Client: My target is an NAD(P)H-binding protein from Lactobacillaceae: MKIAISAATGHFGQLAIQELLKTVAAGDIVAVVRNREKGQRLLPAGITVRQADYTDEVAMTTALAGIDRLLFISSVPGGPVSRQQQHANVVKAAQAAGVSYVAPALRRRIRLSHRYLKIMWLLKLY

The starting binder is a nanobody: QVQLQESGGGLVQAGGSLRLSCAASGSTFSIQVAGWYRQAPGKQREFVAISYDKNERYAGSVKGRFTISRDNAKNTVYLQMNSLEPEDTAVYYCNVLINDDTYWGQGTQVTVSA

Predicted complex (target, then binder):
Amino acid sequence: MKIAISAATGHFGQLAIQELLKTVAAGDIVAVVRNREKGQRLLPAGITVRQADYTDEVAMTTALAGIDRLLFISSVPGGPVSRQQQHANVVKAAQAAGVSYVAPALRRRIRLSHRYLKIMWLLKLY
Amino acid sequence: QVQLQESGGGLVQAGGSLRLSCAASGSTFSIQVAGWYRQAPGKQREFVAISYDKNERYAGSVKGRFTISRDNAKNTVYLQMNSLEPEDTAVYYCNVLINDDTYWGQGTQVTVSA
């Protein structure tokens, strides 16, 4: 069972990975990031780092290959593609790649409780 | 530097078959993920098939007609296209993940005449 985290080098993404590592092996975690070198530098050893941007549905499909669960972390507003289009790209990519479950991570809801993220992911596994 | 060479496209009558190849060179690493995408004139590029580990997934429009496969010894991915229809006319692109980086082929034209 493999879990991907999008936008994983951001503050929330790094916290989510730290929480997942308490119960999920590093080899089962894939970080999807815009800058692969930055991801390899900032993220814990053993985490697979794949490059994809929310603006590129096709690259995202390839990056999500073999992924069972995706934690979709919303992008910062103001990019070259609307947040709605980014969400649509990620959803289409996840469907094409065969991702079974996509959990949206709203910064306000989750930033105050790392246990919420853990409970949500674990309960959906069983 | 990784380079992808696509081949096998061409003109074929409806009901015919073609086999596309995409050979990766310039790396000692194996292909981790292989995919085929296509773009018809005036349309956005769309997903066709993807292969990772021992799994394969297909777009609904090609399921049962197209088969993706790989030869790891040759670092090559294939797309067998059977029962071709005029709606399959497009430029076909391979996309691969090697050593956690993605690469695109140049595209090969497939034209299916009625």

How does it sit?

Consultant: Every structure and binding outcome here comes from computational prediction, not measurement. Numbering runs sequentially along each chain, without an antibody scheme.

The nanobody's framework residues Tyr37, Phe47 and Trp104 cover the target's helical Val58, Thr61, Thr62 and Ala96. CDR1 and CDR2 lie around target Ala65, with CDR2 extending to Gln95 through Gly98, while CDR3 reaches target Arg36 and Arg50.

Client: The first step is D101L, in CDR3, where Asp101 forms a salt bridge with target Arg36. Any binding penalty?

Consultant: None; the prediction is a bonus. Leu101 rests against target Arg36 and Gln51, and binder Asp100 shifts from Arg36 to Arg50. Covering the nonpolar stems of those side chains may be worth more than an exposed salt bridge. This becomes the parent sequence, the best so far, on which later steps build.

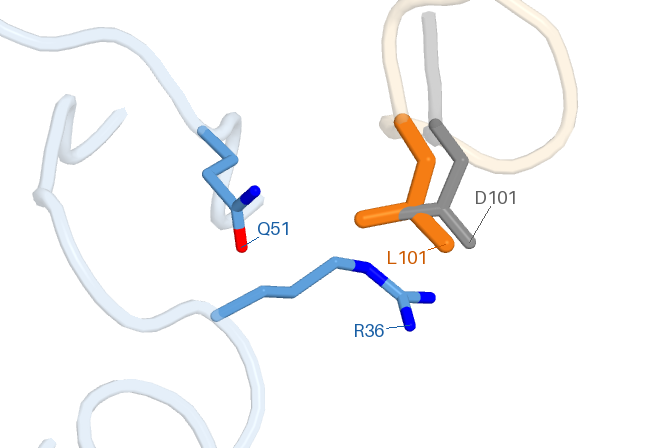
D101L beside target Arg36 and Gln51, with the old side chain gray, the new one orange and target residues blue. Each close-up shows one of several predicted models, with close polar atoms joined by dashes; the description keeps to bonds found in a majority of the models.

Client: In CDR2, Arg57 hydrogen-bonds to the backbone of target Gln95 and Ala96 and touches Ala97 and Gly98. Leu101 meets target Arg36 and Gln51. What does R57T/L101V do?

Consultant: It weakens predicted binding sharply, leaving no reliable placement on the target. Both side chains get shorter, and either could be responsible.

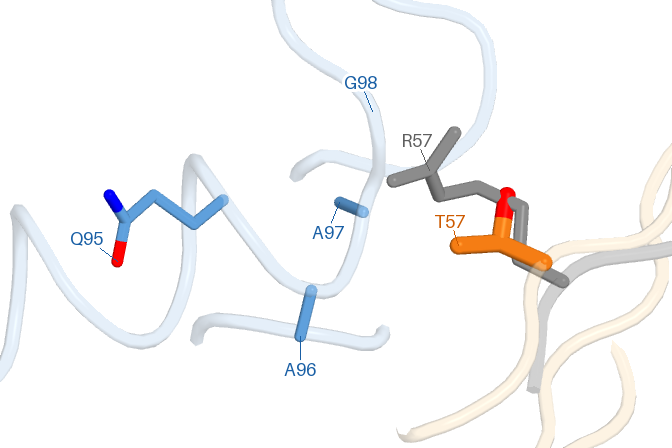
R57T near target Gln95, Ala96, Ala97 and Gly98.

Client: Is Y52I/R57D expected to increase affinity? It replaces Arg57 again, plus CDR2's Tyr52, which lies against target Ala65 and Gly66.

Consultant: No; a large decrease is expected, with no dependable pose. Aspartate cannot donate arginine's hydrogen bonds and isoleucine lacks a flat ring, but their effects aren't separated.

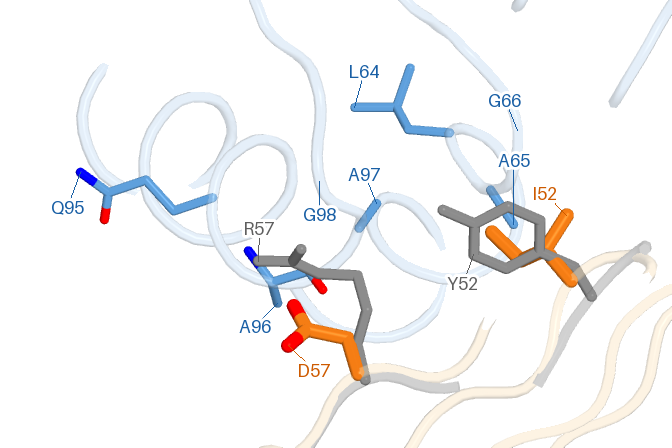
Y52I/R57D overlaid on the parent's pose, near target Ala65, Gly66 and Gln95 through Gly98.

Client: Any penalty from R57S alone, at that same contact with the target backbone?

Consultant: Yes, a heavy predicted one: this substitution is enough to leave the docking uncertain. Arginine probably caps the end of the target helix, offering positive charge and hydrogen bonds to free carbonyls. Serine, threonine and aspartate would all fall short.

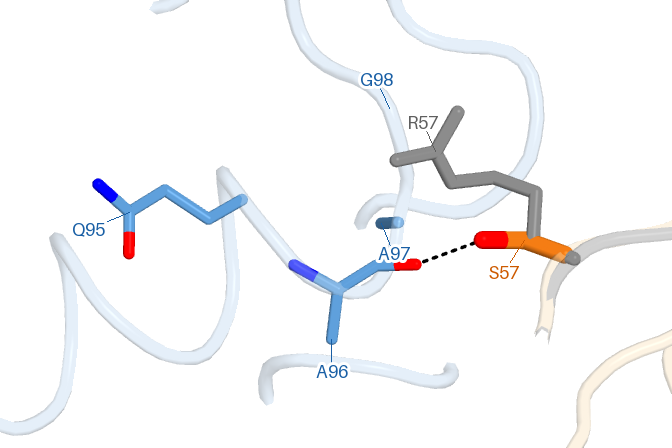
R57S near target Gln95, Ala96, Ala97 and Gly98.

Client: CDR3's Thr102 touches target Thr62. What does T102H do?

Consultant: It weakens modelled binding. His102 still touches Thr62, and adds packing and hydrogen bonds to the backbone at target Gln51 and Ala59, so the contacts don't explain the loss. The parent stays.

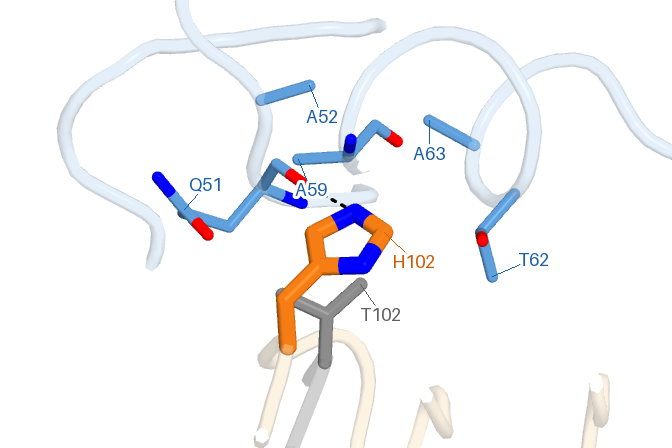
T102H among target Gln51, Ala59 and Thr62.

Client: Should Y52T/D100F raise affinity? Tyr52 covers target Ala65 and Gly66; CDR3's Asp100 has a salt bridge to target Arg50 and a backbone-to-backbone hydrogen bond with Gln51.

Consultant: No; a steep drop is expected, and no convincing complex emerges. Losing the ring at 52, adding bulk at 100, or both could explain it.

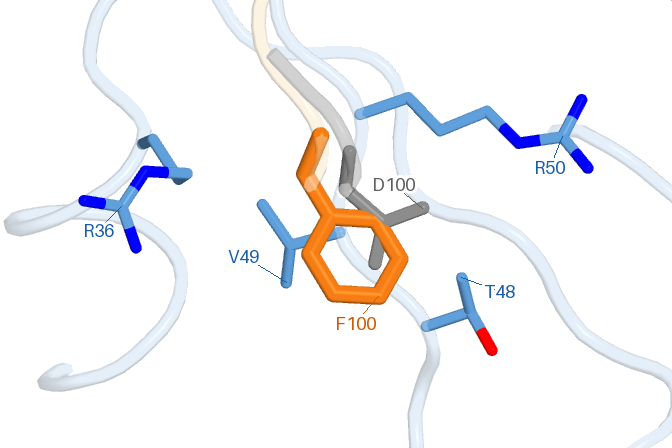
D100F near target Arg36, Val49 and Arg50.

Client: Any penalty from I50V/Y52I? CDR2's Ile50 touches target Thr61, and Tyr52 sits on Ala65 and Gly66.

Consultant: Yes, a large one is predicted, without a trustworthy pose. Both substitutions shrink side chains, perhaps leaving this flat patch poorly covered.

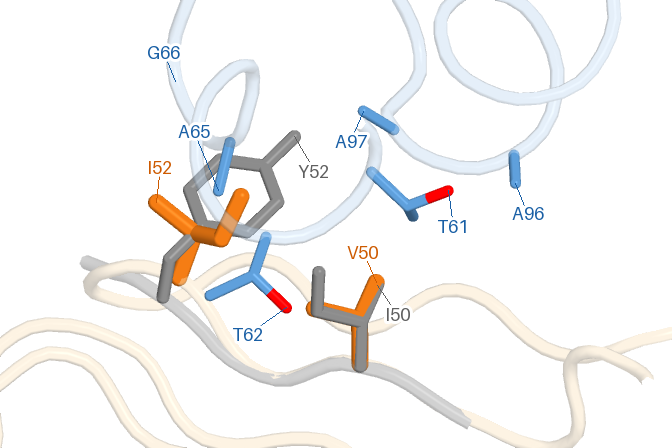
I50V/Y52I overlaid on the parent's pose, near target Thr61, Ala65 and Gly66.

Client: Val33, in CDR1, nestles against target Thr62 and Ala65. What does V33T do?

Consultant: It weakens computed binding. Thr33 has much the same shape and the same neighbors, so the likely cost is putting a hydroxyl where a methyl suited the nonpolar contact.

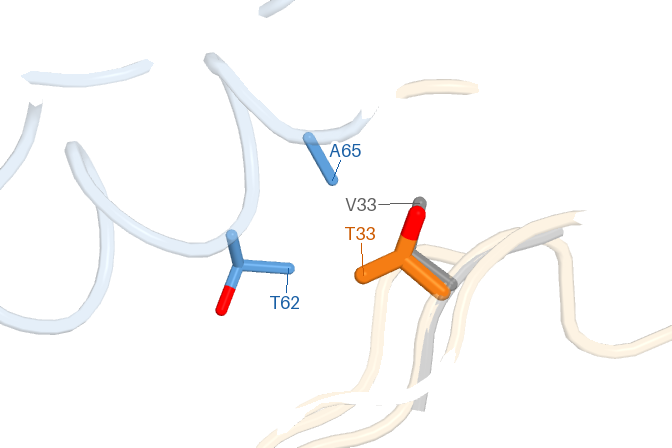
V33T against target Thr62 and Ala65.

Client: Is Y52Q/R57S expected to improve affinity? Those are the binder's contacts with target Ala65 and Gly66, and with Gln95 through Gly98.

Consultant: No; a large decrease is expected, with the placement unresolved. R57S does that alone, so we learn little about glutamine.

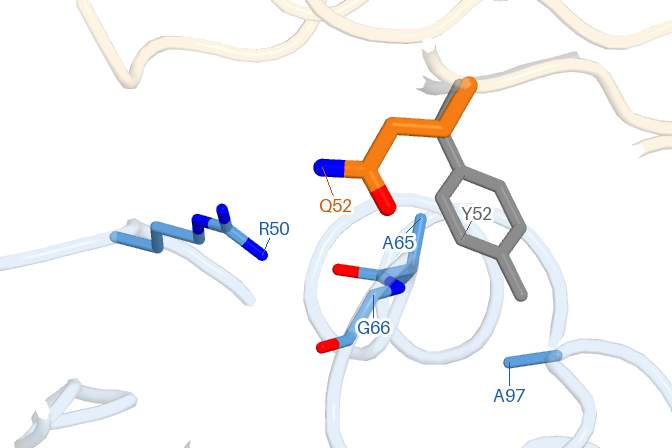
Y52Q near target Ala65 and Gly66.

Client: CDR3's Asn95 hydrogen-bonds to target Thr62, and Leu101 leans on target Arg36 and Gln51. Any penalty from N95W/L101F?

Consultant: Yes, a severe predicted penalty, and no credible pose. Tryptophan may crowd the target helix and forfeit the hydrogen bond, though phenylalanine could also contribute.

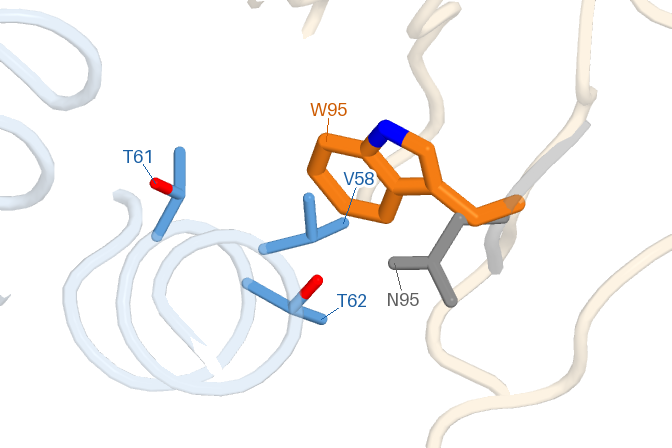
N95W near target Val58, Thr61 and Thr62.

Client: What about R57S/T102W, changing the binder's contacts with the helix end at target Ala96 and with Thr62?

Consultant: Predicted binding is far weaker, with no settled orientation. Trp102 doesn't rescue R57S, and its own effect is hidden.

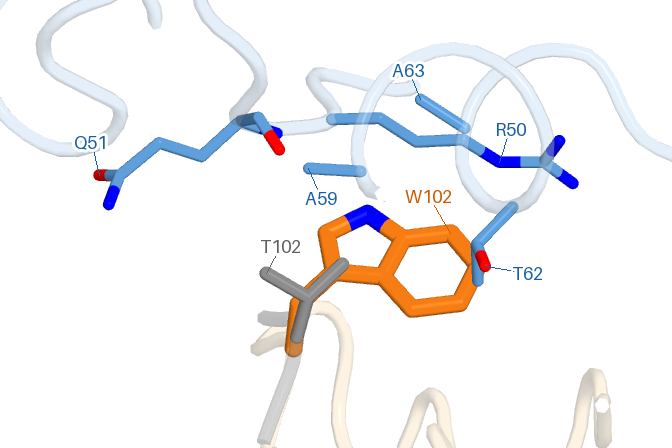
T102W overlaid on the parent's pose, near target Gln51, Ala59 and Thr62.

Client: Should V33L/N99Y increase affinity? Val33 meets target Thr62 and Ala65, and CDR3's Asn99 makes a backbone hydrogen bond to target Arg36.

Consultant: No; a large decrease is expected, and the complex becomes uncertain. Leucine's different branching might fit poorly, or tyrosine might disturb the loop.

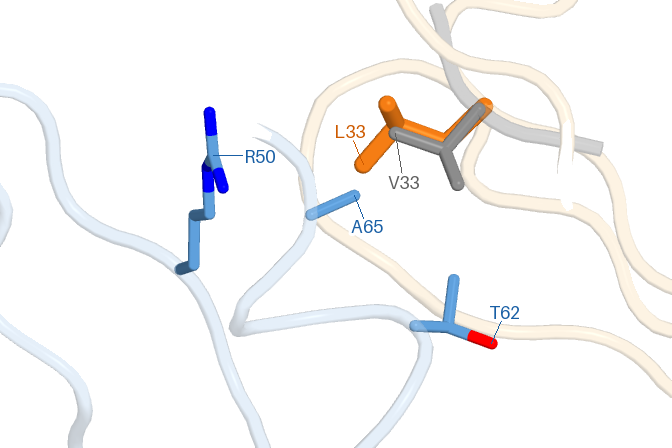
V33L near target Arg50, Thr62 and Ala65.

Client: Any penalty from Y52W/D100N? Tyr52 lies over target Ala65 and Gly66, and Asp100 pairs with target Arg50 and the Gln51 backbone.

Consultant: None; a bonus is predicted, making this the parent sequence. Trp52 covers the same residues. Asn100 loses the salt bridge but keeps the backbone bond and touches target Val49 and Arg50. A broader ring plausibly suits the small alanine and glycine, but neither substitution can take sole credit.

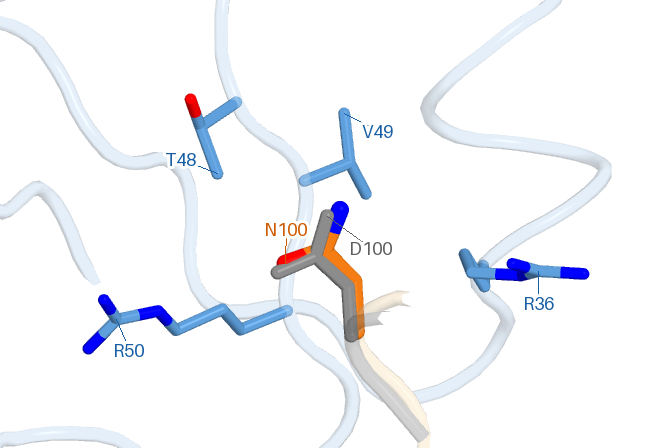
D100N near target Arg36, Val49 and Arg50.

Client: CDR2's Glu56 has no lasting contact with the target. What does E56T do?

Consultant: Nothing notable; predicted binding holds steady. Thr56 also stays clear, and a new hydrogen bond from binder Asn100 to the target's Val49 backbone brings no evident gain. The parent keeps Glu56.

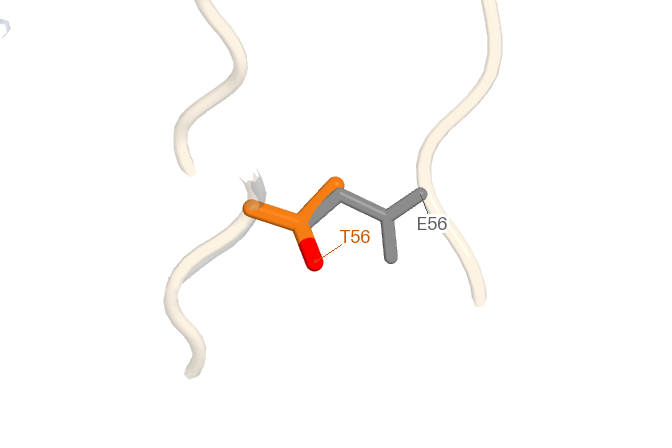
E56T, with no target residue close enough to draw.

Client: Is I50L/L97I expected to raise affinity? Ile50 touches target Thr61, and CDR3's Leu97 touches target Arg50.

Consultant: No; essentially no change is expected. Leu50 shifts to target Ala65 and Ala97, while Ile97 keeps Arg50 and adds Thr62. Contacts elsewhere come and go, suggesting an even trade between similar hydrophobic residues. The parent is unchanged.

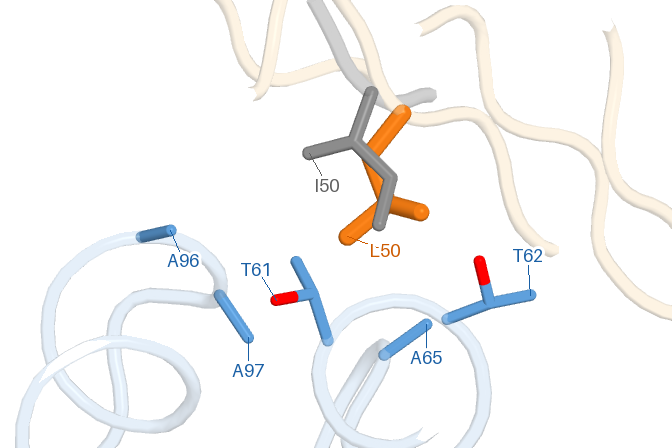
I50L near target Thr61, Ala65 and Ala97.

Client: Any penalty from I50F/N100Q? Ile50 meets target Thr61, and Asn100 runs along target Val49, Arg50 and Gln51.

Consultant: Yes, a large predicted one, with no reliable docking. Both side chains grow, so crowding at either site is plausible.

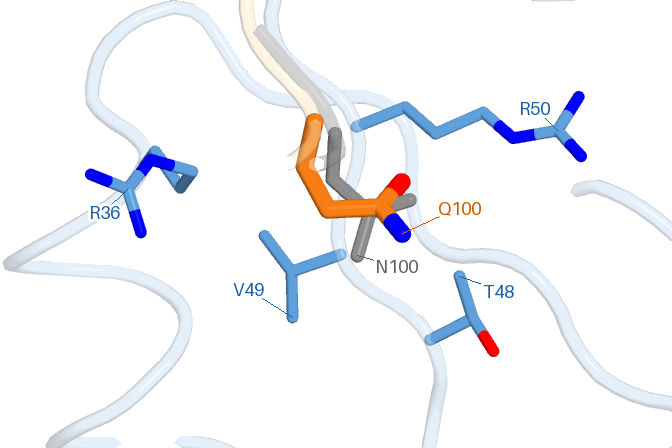
N100Q near target Arg36, Val49 and Arg50.

Client: In CDR1, Ser30 makes no consistent contact, and Val33 touches target Thr62 and Ala65. What does S30P/V33I do?

Consultant: It strengthens predicted binding and becomes the parent. Ile33 keeps both partners, and Pro30 stays off the target. Binder Tyr37, Phe47 and Ile50 gain contacts around target Thr61 to Ala65, while Asn100 and Thr102 lose some packing. Isoleucine may fill the space better, or proline may stiffen the loop.

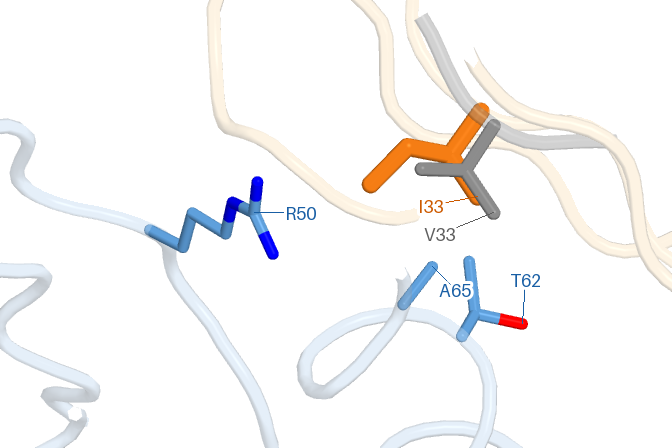
V33I near target Arg50, Thr62 and Ala65.

Client: Should N99G/L101K increase affinity? Asn99 bonds through its backbone to target Arg36, and Leu101 rests on Arg36 and Gln51.

Consultant: No; a decrease is expected. Gly99 keeps the backbone bond. Lys101 retains the packing and gains a salt bridge to target Glu37, but puts positive charge beside Arg36. That repulsion, or a floppier loop from glycine, may outweigh the gain.

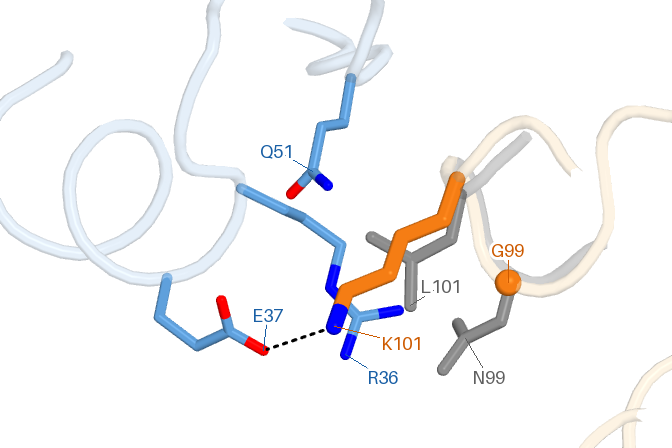
N99G/L101K near target Arg36, Glu37 and Gln51.

Client: Which design is best overall?

Consultant: The one carrying S30P/V33I/Y52W/D100N/D101L, with a confidently modelled interface and far better predicted binding than the start: QVQLQESGGGLVQAGGSLRLSCAASGSTFPIQIAGWYRQAPGKQREFVAISWDKNERYAGSVKGRFTISRDNAKNTVYLQMNSLEPEDTAVYYCNVLINNLTYWGQGTQVTVSA

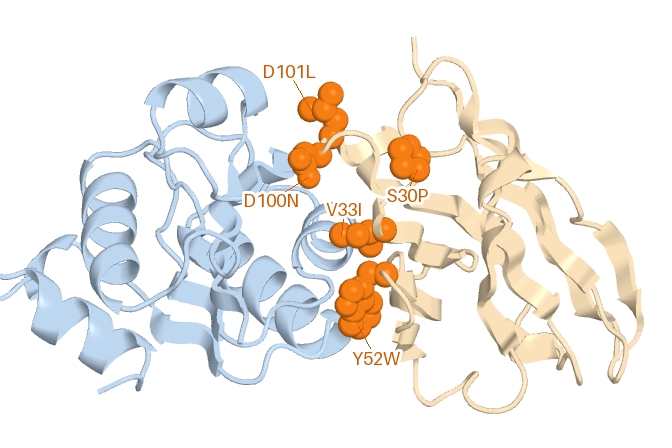
The final complex, with the target pale blue, the binder pale orange and the side chains that differ from the start as orange spheres.

Client: So what does this target want from a binder?

Consultant: The predictions favor arginine at binder position 57, reaching the backbone of target Gln95 and Ala96. They favor nonpolar cover around target Ala65: valine or isoleucine at 33, isoleucine or leucine at 50, and a large aromatic at 52. Binder Tyr37 and Asn95 hydrogen-bond to target Thr62, flanked by Phe47 and Trp104, though none of these four is varied alone.

In CDR3, they favor leucine at 101 against target Arg36, with compact asparagine at 100 and threonine at 102 bonding to target Gln51. Neither the Arg36 nor the Arg50 salt bridge appears necessary.

They argue against shortening Arg57, a hydroxyl at 33 and histidine at 102. With less certainty, since the evidence comes from paired substitutions, they also disfavor losing the ring at 52, adding bulk at 50, 95, 99 or 100, and placing positive charge beside target Arg36.